The target was the PTS sugar transporter subunit IIA from Betaproteobacteria.

Target sequence: MAECAQREEDSMTNDIAQIASWLQPQDIVFDADVRDRSHALEFAAATICGARGLDPAPVFRALWRREQTGSTALGEGFAIPHACIGGIAQPTTLFIRTRHAIAFDAPDGKPVSQLLAIMVPEGGARDDHLQLLALVGRLFSDRPFRAQLDGAPDAAAAADAFRAGIARVVSALGT

Starting minibinder: QDFLEDVEKMIEKMAKTENEEAKEYAENILILYEAFKDDEDQKEKLKKKIEKARKVAKERFGIDLP

Backbone model:
């Protein structure tokens, strides 16, 4: 009984720590030359799939279909396009800063220049998926994270911003 | 306080439906809620988004939300 409670806490901590490890500098693209929302999603699909030997067409279609349910923009220039896709064993992320801000039907009416694309495995538990999205929402609410990310001059600095922001969110959950 | 509780109930109800589009719409609401629930300057925008979400849920998915 005590071991089960210990392992449950360790599993949640490991999931959060794994999210931070997903955003290495190679998972971060600066100065992306995309012209609109559909091109941004196509770019994200091509980038994720090219790195993994996957076909980008079904991934783009999943991201686009998901976007049509309702915009994934949060406001303040940030969007979190996400979808369930086949061919992956664990959640996969890509951060993109665009060369020019693009229209994304954001709730504040502002164009988007920063995207965190999140792909999750088909057949995964929905509760795990919801916890991941909730964590991303909490991360976006962290003002120091957004300031550090906005000021990041390159992929290594952006990766540091994600690591530091996730650590703060995890610490707040533990208090 | 009642507003945040109503949003949580809304998310739970939509997440339990068999309609995949409704579940996806609930995900959008969850992310916005988590991002802005403690931001007083953004609370009015969140309330307007939630009122629209209640309408969309009824009209598109046939779900009555609190």
């Amino acid at each position: 009984m005590a071991e089960c409670a210990q392992r449950e806490e360790d599993s949640m901590t490991n999931d959060i720590a794994q999210i931070a490890s997903w955003l290495q500098p190679q998972d971060i693209v600066f100065d992306a030359d995309v012209r609109d929302r559909s091109h941004a999603l196509e770019f994200a699909a091509a980038t994720i799939c090219g790195a993994r030997g996957l076909d980008p067409a079904p991934v783009f279609r999943a991201l686009w279909r998901r976007e049509q349910t309702g915009s994934t923009a949060l406001g303040e220039g940030f969007a979190i396009p996400h979808a369930c896709i086949g061919g992956i064993a664990q959640p996969t992320t890509l951060f993109i800063r665009t060369r020019h801000a693009i229209a994304f039907d954001a709730p504040d009416g502002k164009p988007v220049s920063q995207l965190l694309a999140i792909m999750v495995p088909e057949g995964g538990a929905r509760d795990d998926h919801l916890q991941l999205l909730a964590l991303v929402g909490r991360l976006f609410s962290d003002r120091p994270f957004r300031a550090q990310l906005d000021g990041a001059p390159d992929a290594a600095a952006a990766a540091d911003a994600f690591r530091a922001g996730i650590a703060r969110v995890v610490s707040a959950l533990g208090t | 306080q009642d507003f945040l509780e109503d949003v949580e109930k809304m998310i739970e109800k939509m997440a339990k439906t068999e309609n995949e589009e409704a579940k996806e719409y609930a995900e959008n609401i969850l992310i916005l809620y988590e991002a802005f629930k403690d931001d007083e300057d953004q609370k009015e925008k969140l309330k307007k988004k939630i009122e629209k979400a209640r309408k969309v849920a009824k009209e598109r998915f046939g779900i009555d939300l609190p």

All structures and binding outcomes described here were predicted by a model, not measured.

## Candidate 1: E20A+L32D

On binder helix 2, E20 formed a salt bridge with target R126, and L32 rested against target L74. E20A+L32D was predicted to weaken binding greatly, so the starting design remained the current lead. The model could not place the candidate reliably. A charge beside a leucine and a missing salt bridge were both plausible costs.

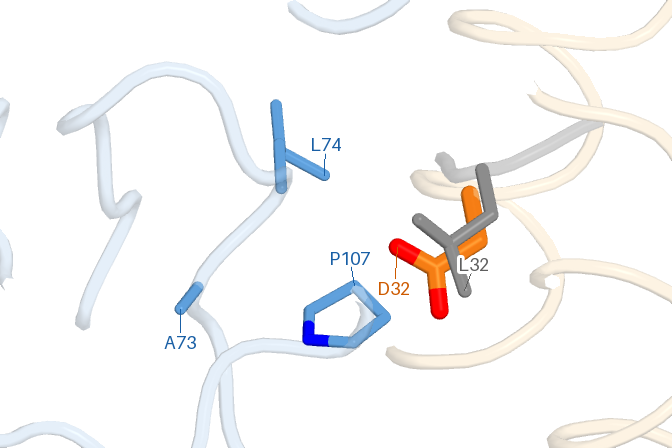
L32D near target A73, L74 and P107, with the old side chain gray, the new one orange and target residues blue. Throughout, dashed lines are the polar contacts of just the one model drawn; the text goes by what most predictions agree on, which may be fewer bonds.

## Candidate 2: L30M+I31Y

In the middle of binder helix 2, L30 touched target L130 and A134, while I31 met target L74 and L133. The calculation strongly disfavored L30M+I31Y. No dependable complex emerged, perhaps because this hydrophobic patch had no room for a bulky, partly polar tyrosine, although the methionine may also have contributed.

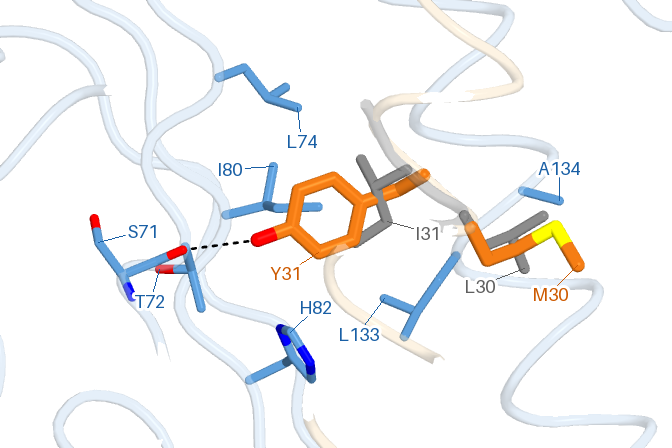
I31Y and L30M with target residues including L74, I80, L133 and A134.

## Candidate 3: E24Y+N28R

E24, on binder helix 2, paired with target R65 and lay against target R66 and T69, hydrogen bonding to both. Binder N28 hydrogen bonded to target R66 and the backbone of G70 and S71. By the model, E24Y+N28R was far less likely to bind. Its placement was uncertain, and the larger side chains probably disrupted a closely fitted polar network.

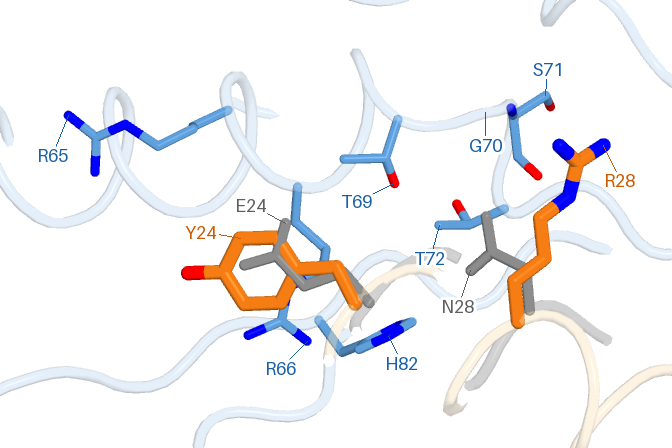
E24Y and N28R with target residues including R65, R66, T69, G70 and S71.

## Candidate 4: K23R+F36Y

On binder helix 2, K23 lay against target R126 despite their like charges, and F36 touched target L74. K23R+F36Y was predicted to strengthen binding and became the current lead.

R23 stayed against target R126, whereas Y36 hydrogen bonded to the backbone of target L74 and contacted target F140. Binder E20 also gained a salt bridge to target R65, and binder E27 a hydrogen bond to target H129. Tyrosine likely helped by adding a hydroxyl while keeping the ring, but neither change was tested alone.

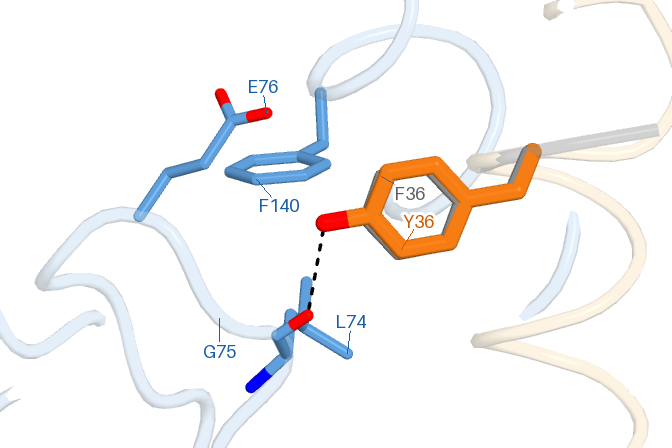
F36Y beside target L74, G75, E76 and F140.

## Candidate 5: E24S+E27Y

Binder E24 engaged target R65, R66 and T69. One turn along, E27 formed a salt bridge with target R66, hydrogen bonded to target H82 and H129, and touched target L133. The predicted effect of E24S+E27Y was strongly negative. The model found no trustworthy arrangement, plausibly because the target's arginines and histidines had lost their acidic partners.

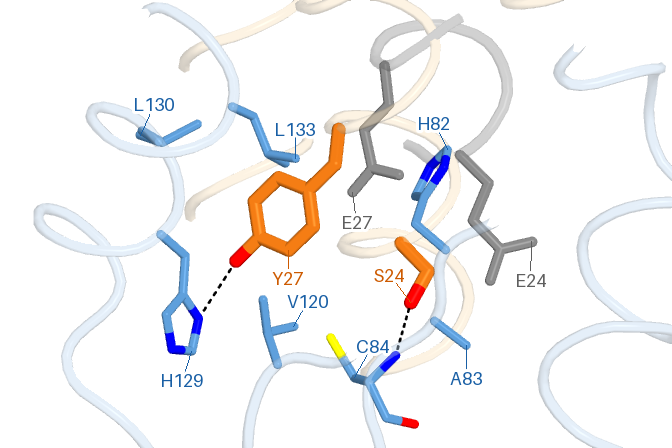
E27Y and E24S with target residues including H82, H129, L130 and L133.

## Candidate 6: E24D+D39S

E24D+D39S shortened the binder glutamate facing target R65, R66 and T69, and replaced a loop aspartate that grazed target R143. The pair was predicted to be highly deleterious. Yet D24 kept the old contacts and added a salt bridge to target R66, while S39 still grazed R143. The contacts did not explain the result.

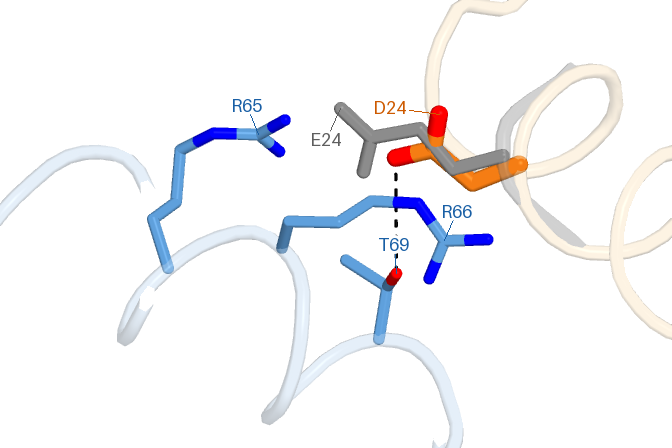
E24D beside target R65, R66 and T69.

## Candidate 7: E21S+A35L

On binder helix 2, E21 only brushed target T69, and A35 sat against target F140. E21S+A35L was heavily disfavored by the calculation.

S21 remained marginal, and L35 reached target F140 and S141. However, binder N28 lost its bond to target S71, and binder L32 and Y36 lost their packing against target L74 and F140, respectively. The larger leucine may have wedged the helix away from the surface.

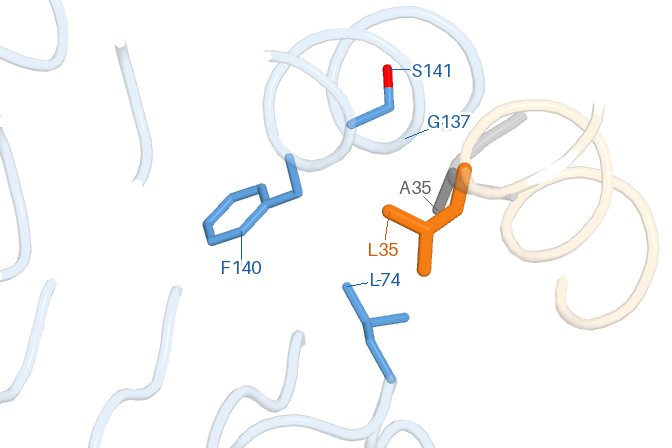
A35L among target L74, G137, F140 and S141.

## Candidate 8: E27F+D38Y

Binder E27 contacted target R66, H82, H129 and L133, whereas D38, in a binder loop, had no lasting partner. E27F+D38Y made binding much less likely, by the model, and left the binder's position unresolved. Position 27 was the likelier cause, since phenylalanine cannot replace a carboxylate's salt bridge and hydrogen bonds.

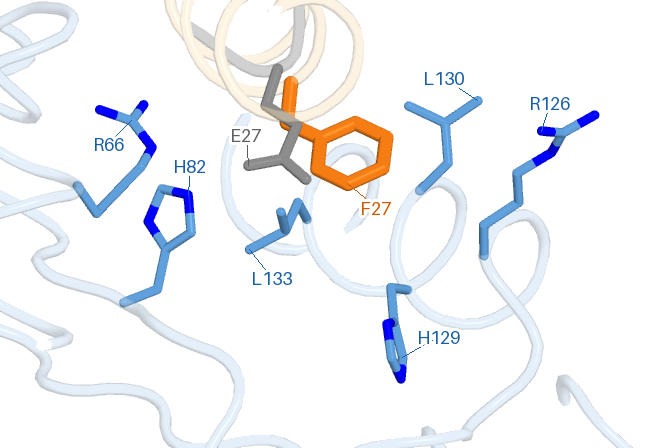
E27F among target R66, H82, R126, H129, L130 and L133.

## Candidate 9: A15L+K45M

A15, on binder helix 1, made a backbone hydrogen bond with target R126, and K45, on helix 3, had no persistent target contact. A15L+K45M was predicted to be highly beneficial and became the current lead, retaining K23R+F36Y.

L15 settled against target L130, and M45 against target P107 and D108. Binder E27 gained contact with target L130, and binder Y36 a hydrogen bond to target E76. In exchange, binder E20, E27 and L30 lost their links to target R65, H82 and L130, respectively. Nonpolar side chains on the flanking helices probably broadened the interface, though their separate shares were unknown.

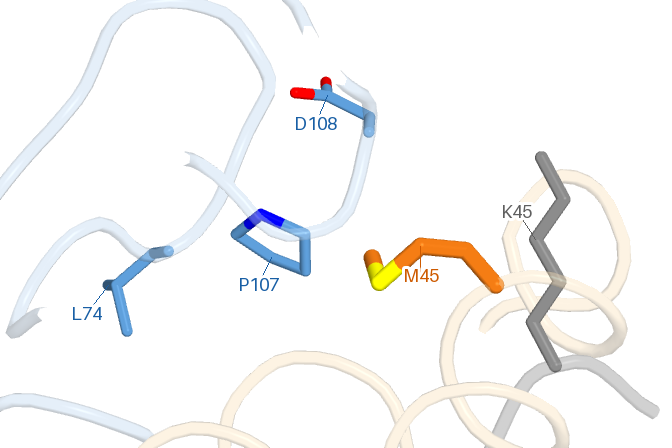
K45M beside target L74, P107 and D108.

## Candidate 10: E34P+A35G

Late in binder helix 2, E34 lay along target A134, G137 and R138, forming a salt bridge with the arginine. Binder A35 touched target G137 and F140. Binding was predicted to weaken sharply with E34P+A35G. No reliable complex was obtained, possibly because proline and glycine both tend to destabilize helices.

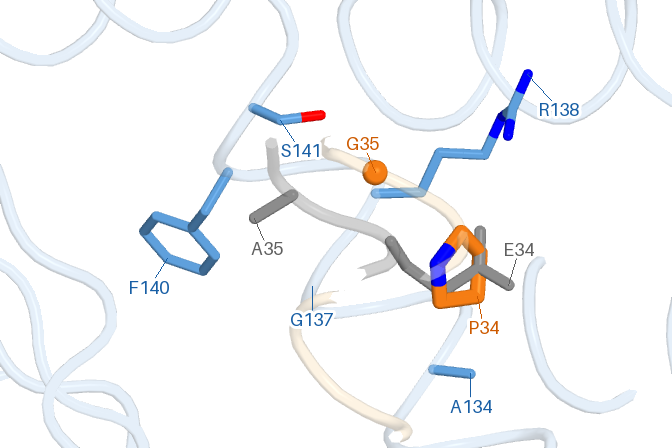
E34P and A35G near target A134, G137, R138, F140 and S141.

## Candidate 11: E24M+E34G

Binder E24 and E34 formed salt bridges with target R65 and R138, respectively. For E24M+E34G, the predicted effect was large and negative.

M24 still lay against target R66 and T69 but lacked the salt bridge, and G34 scarcely reached the target. Binder A35 and Y36 also lost contact with target F140. Lost charge pairing and a more flexible helix were both plausible causes.

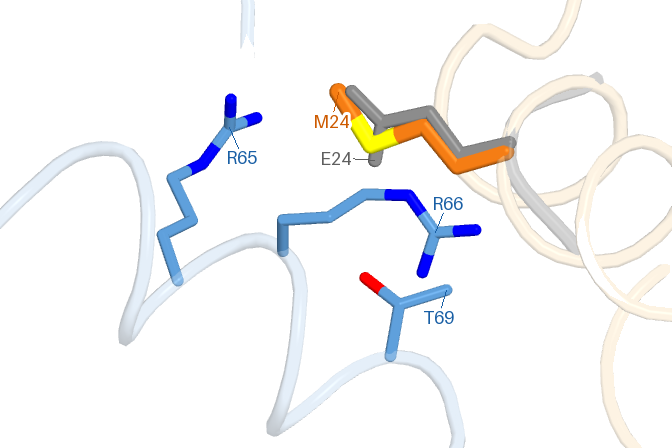
E24M beside target R65, R66 and T69.

## Candidate 12: K43M+F61Y

Neither K43 nor F61, both on binder helix 3, touched the target consistently. K43M+F61Y was predicted to be neutral, and the current lead was kept. M43 made no stable contact and Y61 only skimmed target T69, presumably too little to matter.

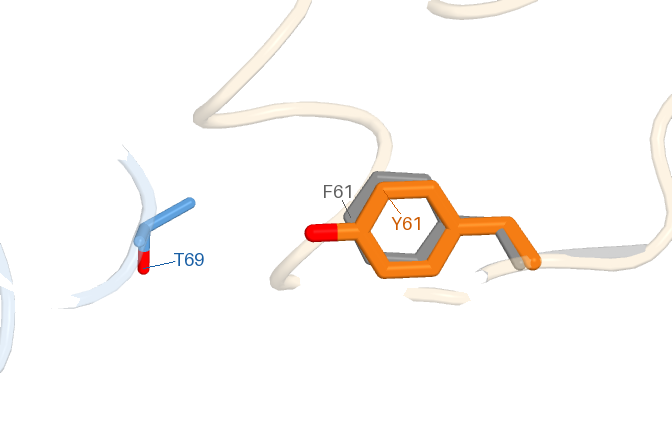
F61Y near target T69.

## Candidate 13: K9E+K49I

Binder K9, on helix 1, and K49, on helix 3, had no regular target partners. By the model, K9E+K49I was about as likely to bind as the current lead, and it was not adopted. E9 stayed out of the interface. I49 reached target P107, but binder Y36 lost its hydrogen bond to target E76, which may have offset the gain.

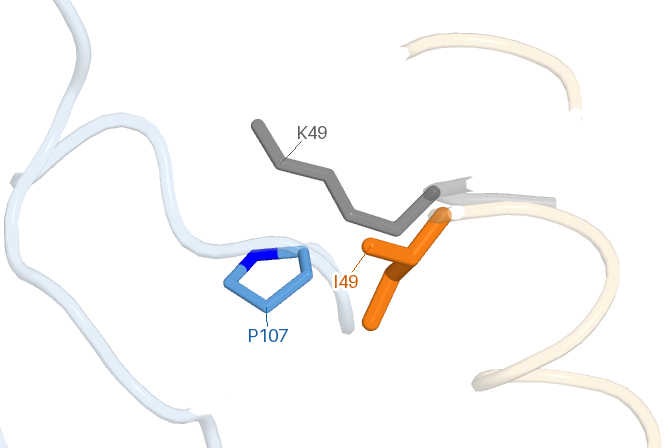
K49I near target P107.

## Candidate 14: L15F+E27P

Binder L15 rested on target L130, and binder E27 engaged target R66, H129, L130 and L133. The calculation disfavored L15F+E27P by a wide margin.

F15 kept the contact with target L130. P27 touched target H82 and L133 but made no polar bonds, and binder E24 lost its hold on target R66 and T69. Losing the carboxylate probably hurt, and proline may also have distorted helix 2.

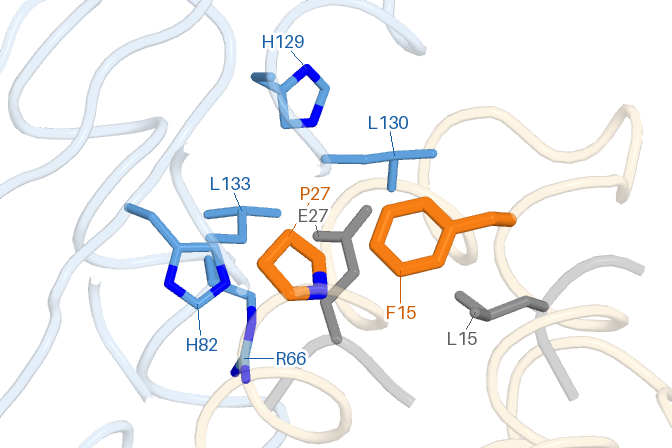
E27P and L15F with target R66, H82, H129, L130 and L133.

## Candidate 15: K49I+F61Y

K49I+F61Y combined two earlier changes on binder helix 3, where neither original residue held a steady target contact. The predicted effect was negligible, leaving the current lead in place. I49 again met target P107, and Y61 brushed target T69. Binder E24 stopped packing against T69 and binder Y36 lost its bond to target E76, so gains and losses may have cancelled.

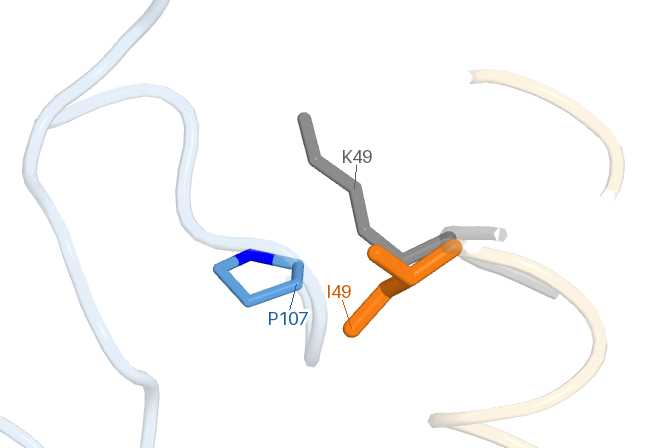
K49I beside target P107.

## Candidate 16: E24R+Q42E

Binder E24 paired with target R65 and contacted target R66 and T69, while Q42, in a binder loop, lightly touched target E76. E24R+Q42E was predicted to be severely deleterious.

R24 now sat close to target R66, and E42 close to target E76. Binder N28 and Y36 lost their hydrogen bonds to target S71 and E76, respectively. Repulsion between like charges, at either site or both, was the likely reason.

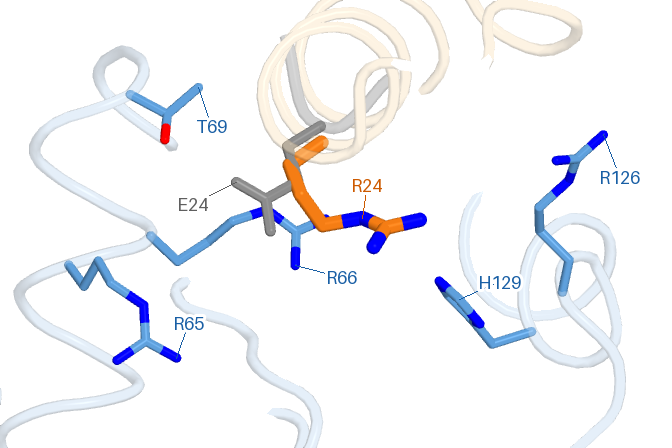
E24R with target R65, R66, T69, R126 and H129.

## The final design

Candidate 9 was the best overall. It carried A15L+K23R+F36Y+K45M and was far more likely to bind than the starting design, by the model, with a confidently predicted interface.

Final sequence: QDFLEDVEKMIEKMLKTENEEAREYAENILILYEAYKDDEDQKEMLKKKIEKARKVAKERFGIDLP

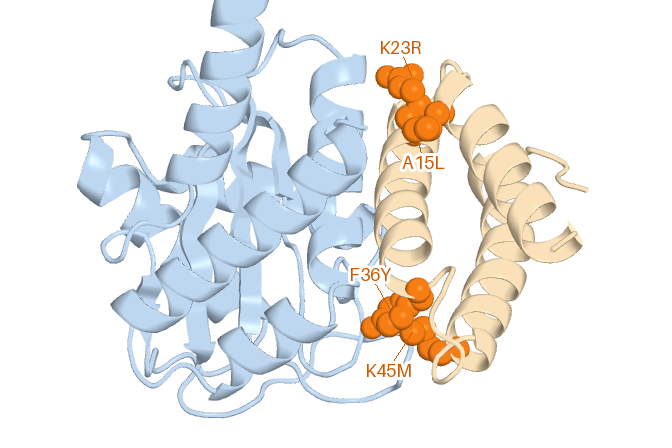
The whole final complex, with the target pale blue, the binder pale orange and side chains changed from the start as orange spheres.

## What this target wants from a binder

The predictions favored an interface carried by binder helix 2, with glutamates at 24, 27 and 34 facing target R65, R66 and R138, and N28 bonding to the target backbone at G70 and S71. Nonpolar I31 and L32 on the binder covered target L74, and a small A35 fitted against target G137 and F140.

The favored additions came in pairs. Binder Y36, introduced with R23, offered a ring to target L74 and F140 and hydrogen bonds to the L74 backbone and E76. Binder L15 and M45 extended nonpolar contact to target L130 and P107.

The calculation disfavored every candidate that replaced one of the three glutamates, even with aspartate at 24. It also disfavored those with extra bulk at 31 or 35, a charge at 32, proline or glycine in helix 2, or new like charges beside target R66 and E76. Since changes always came two at a time, these preferences were inferences. The changes tried at binder positions 9, 43, 49 and 61 made little predicted difference.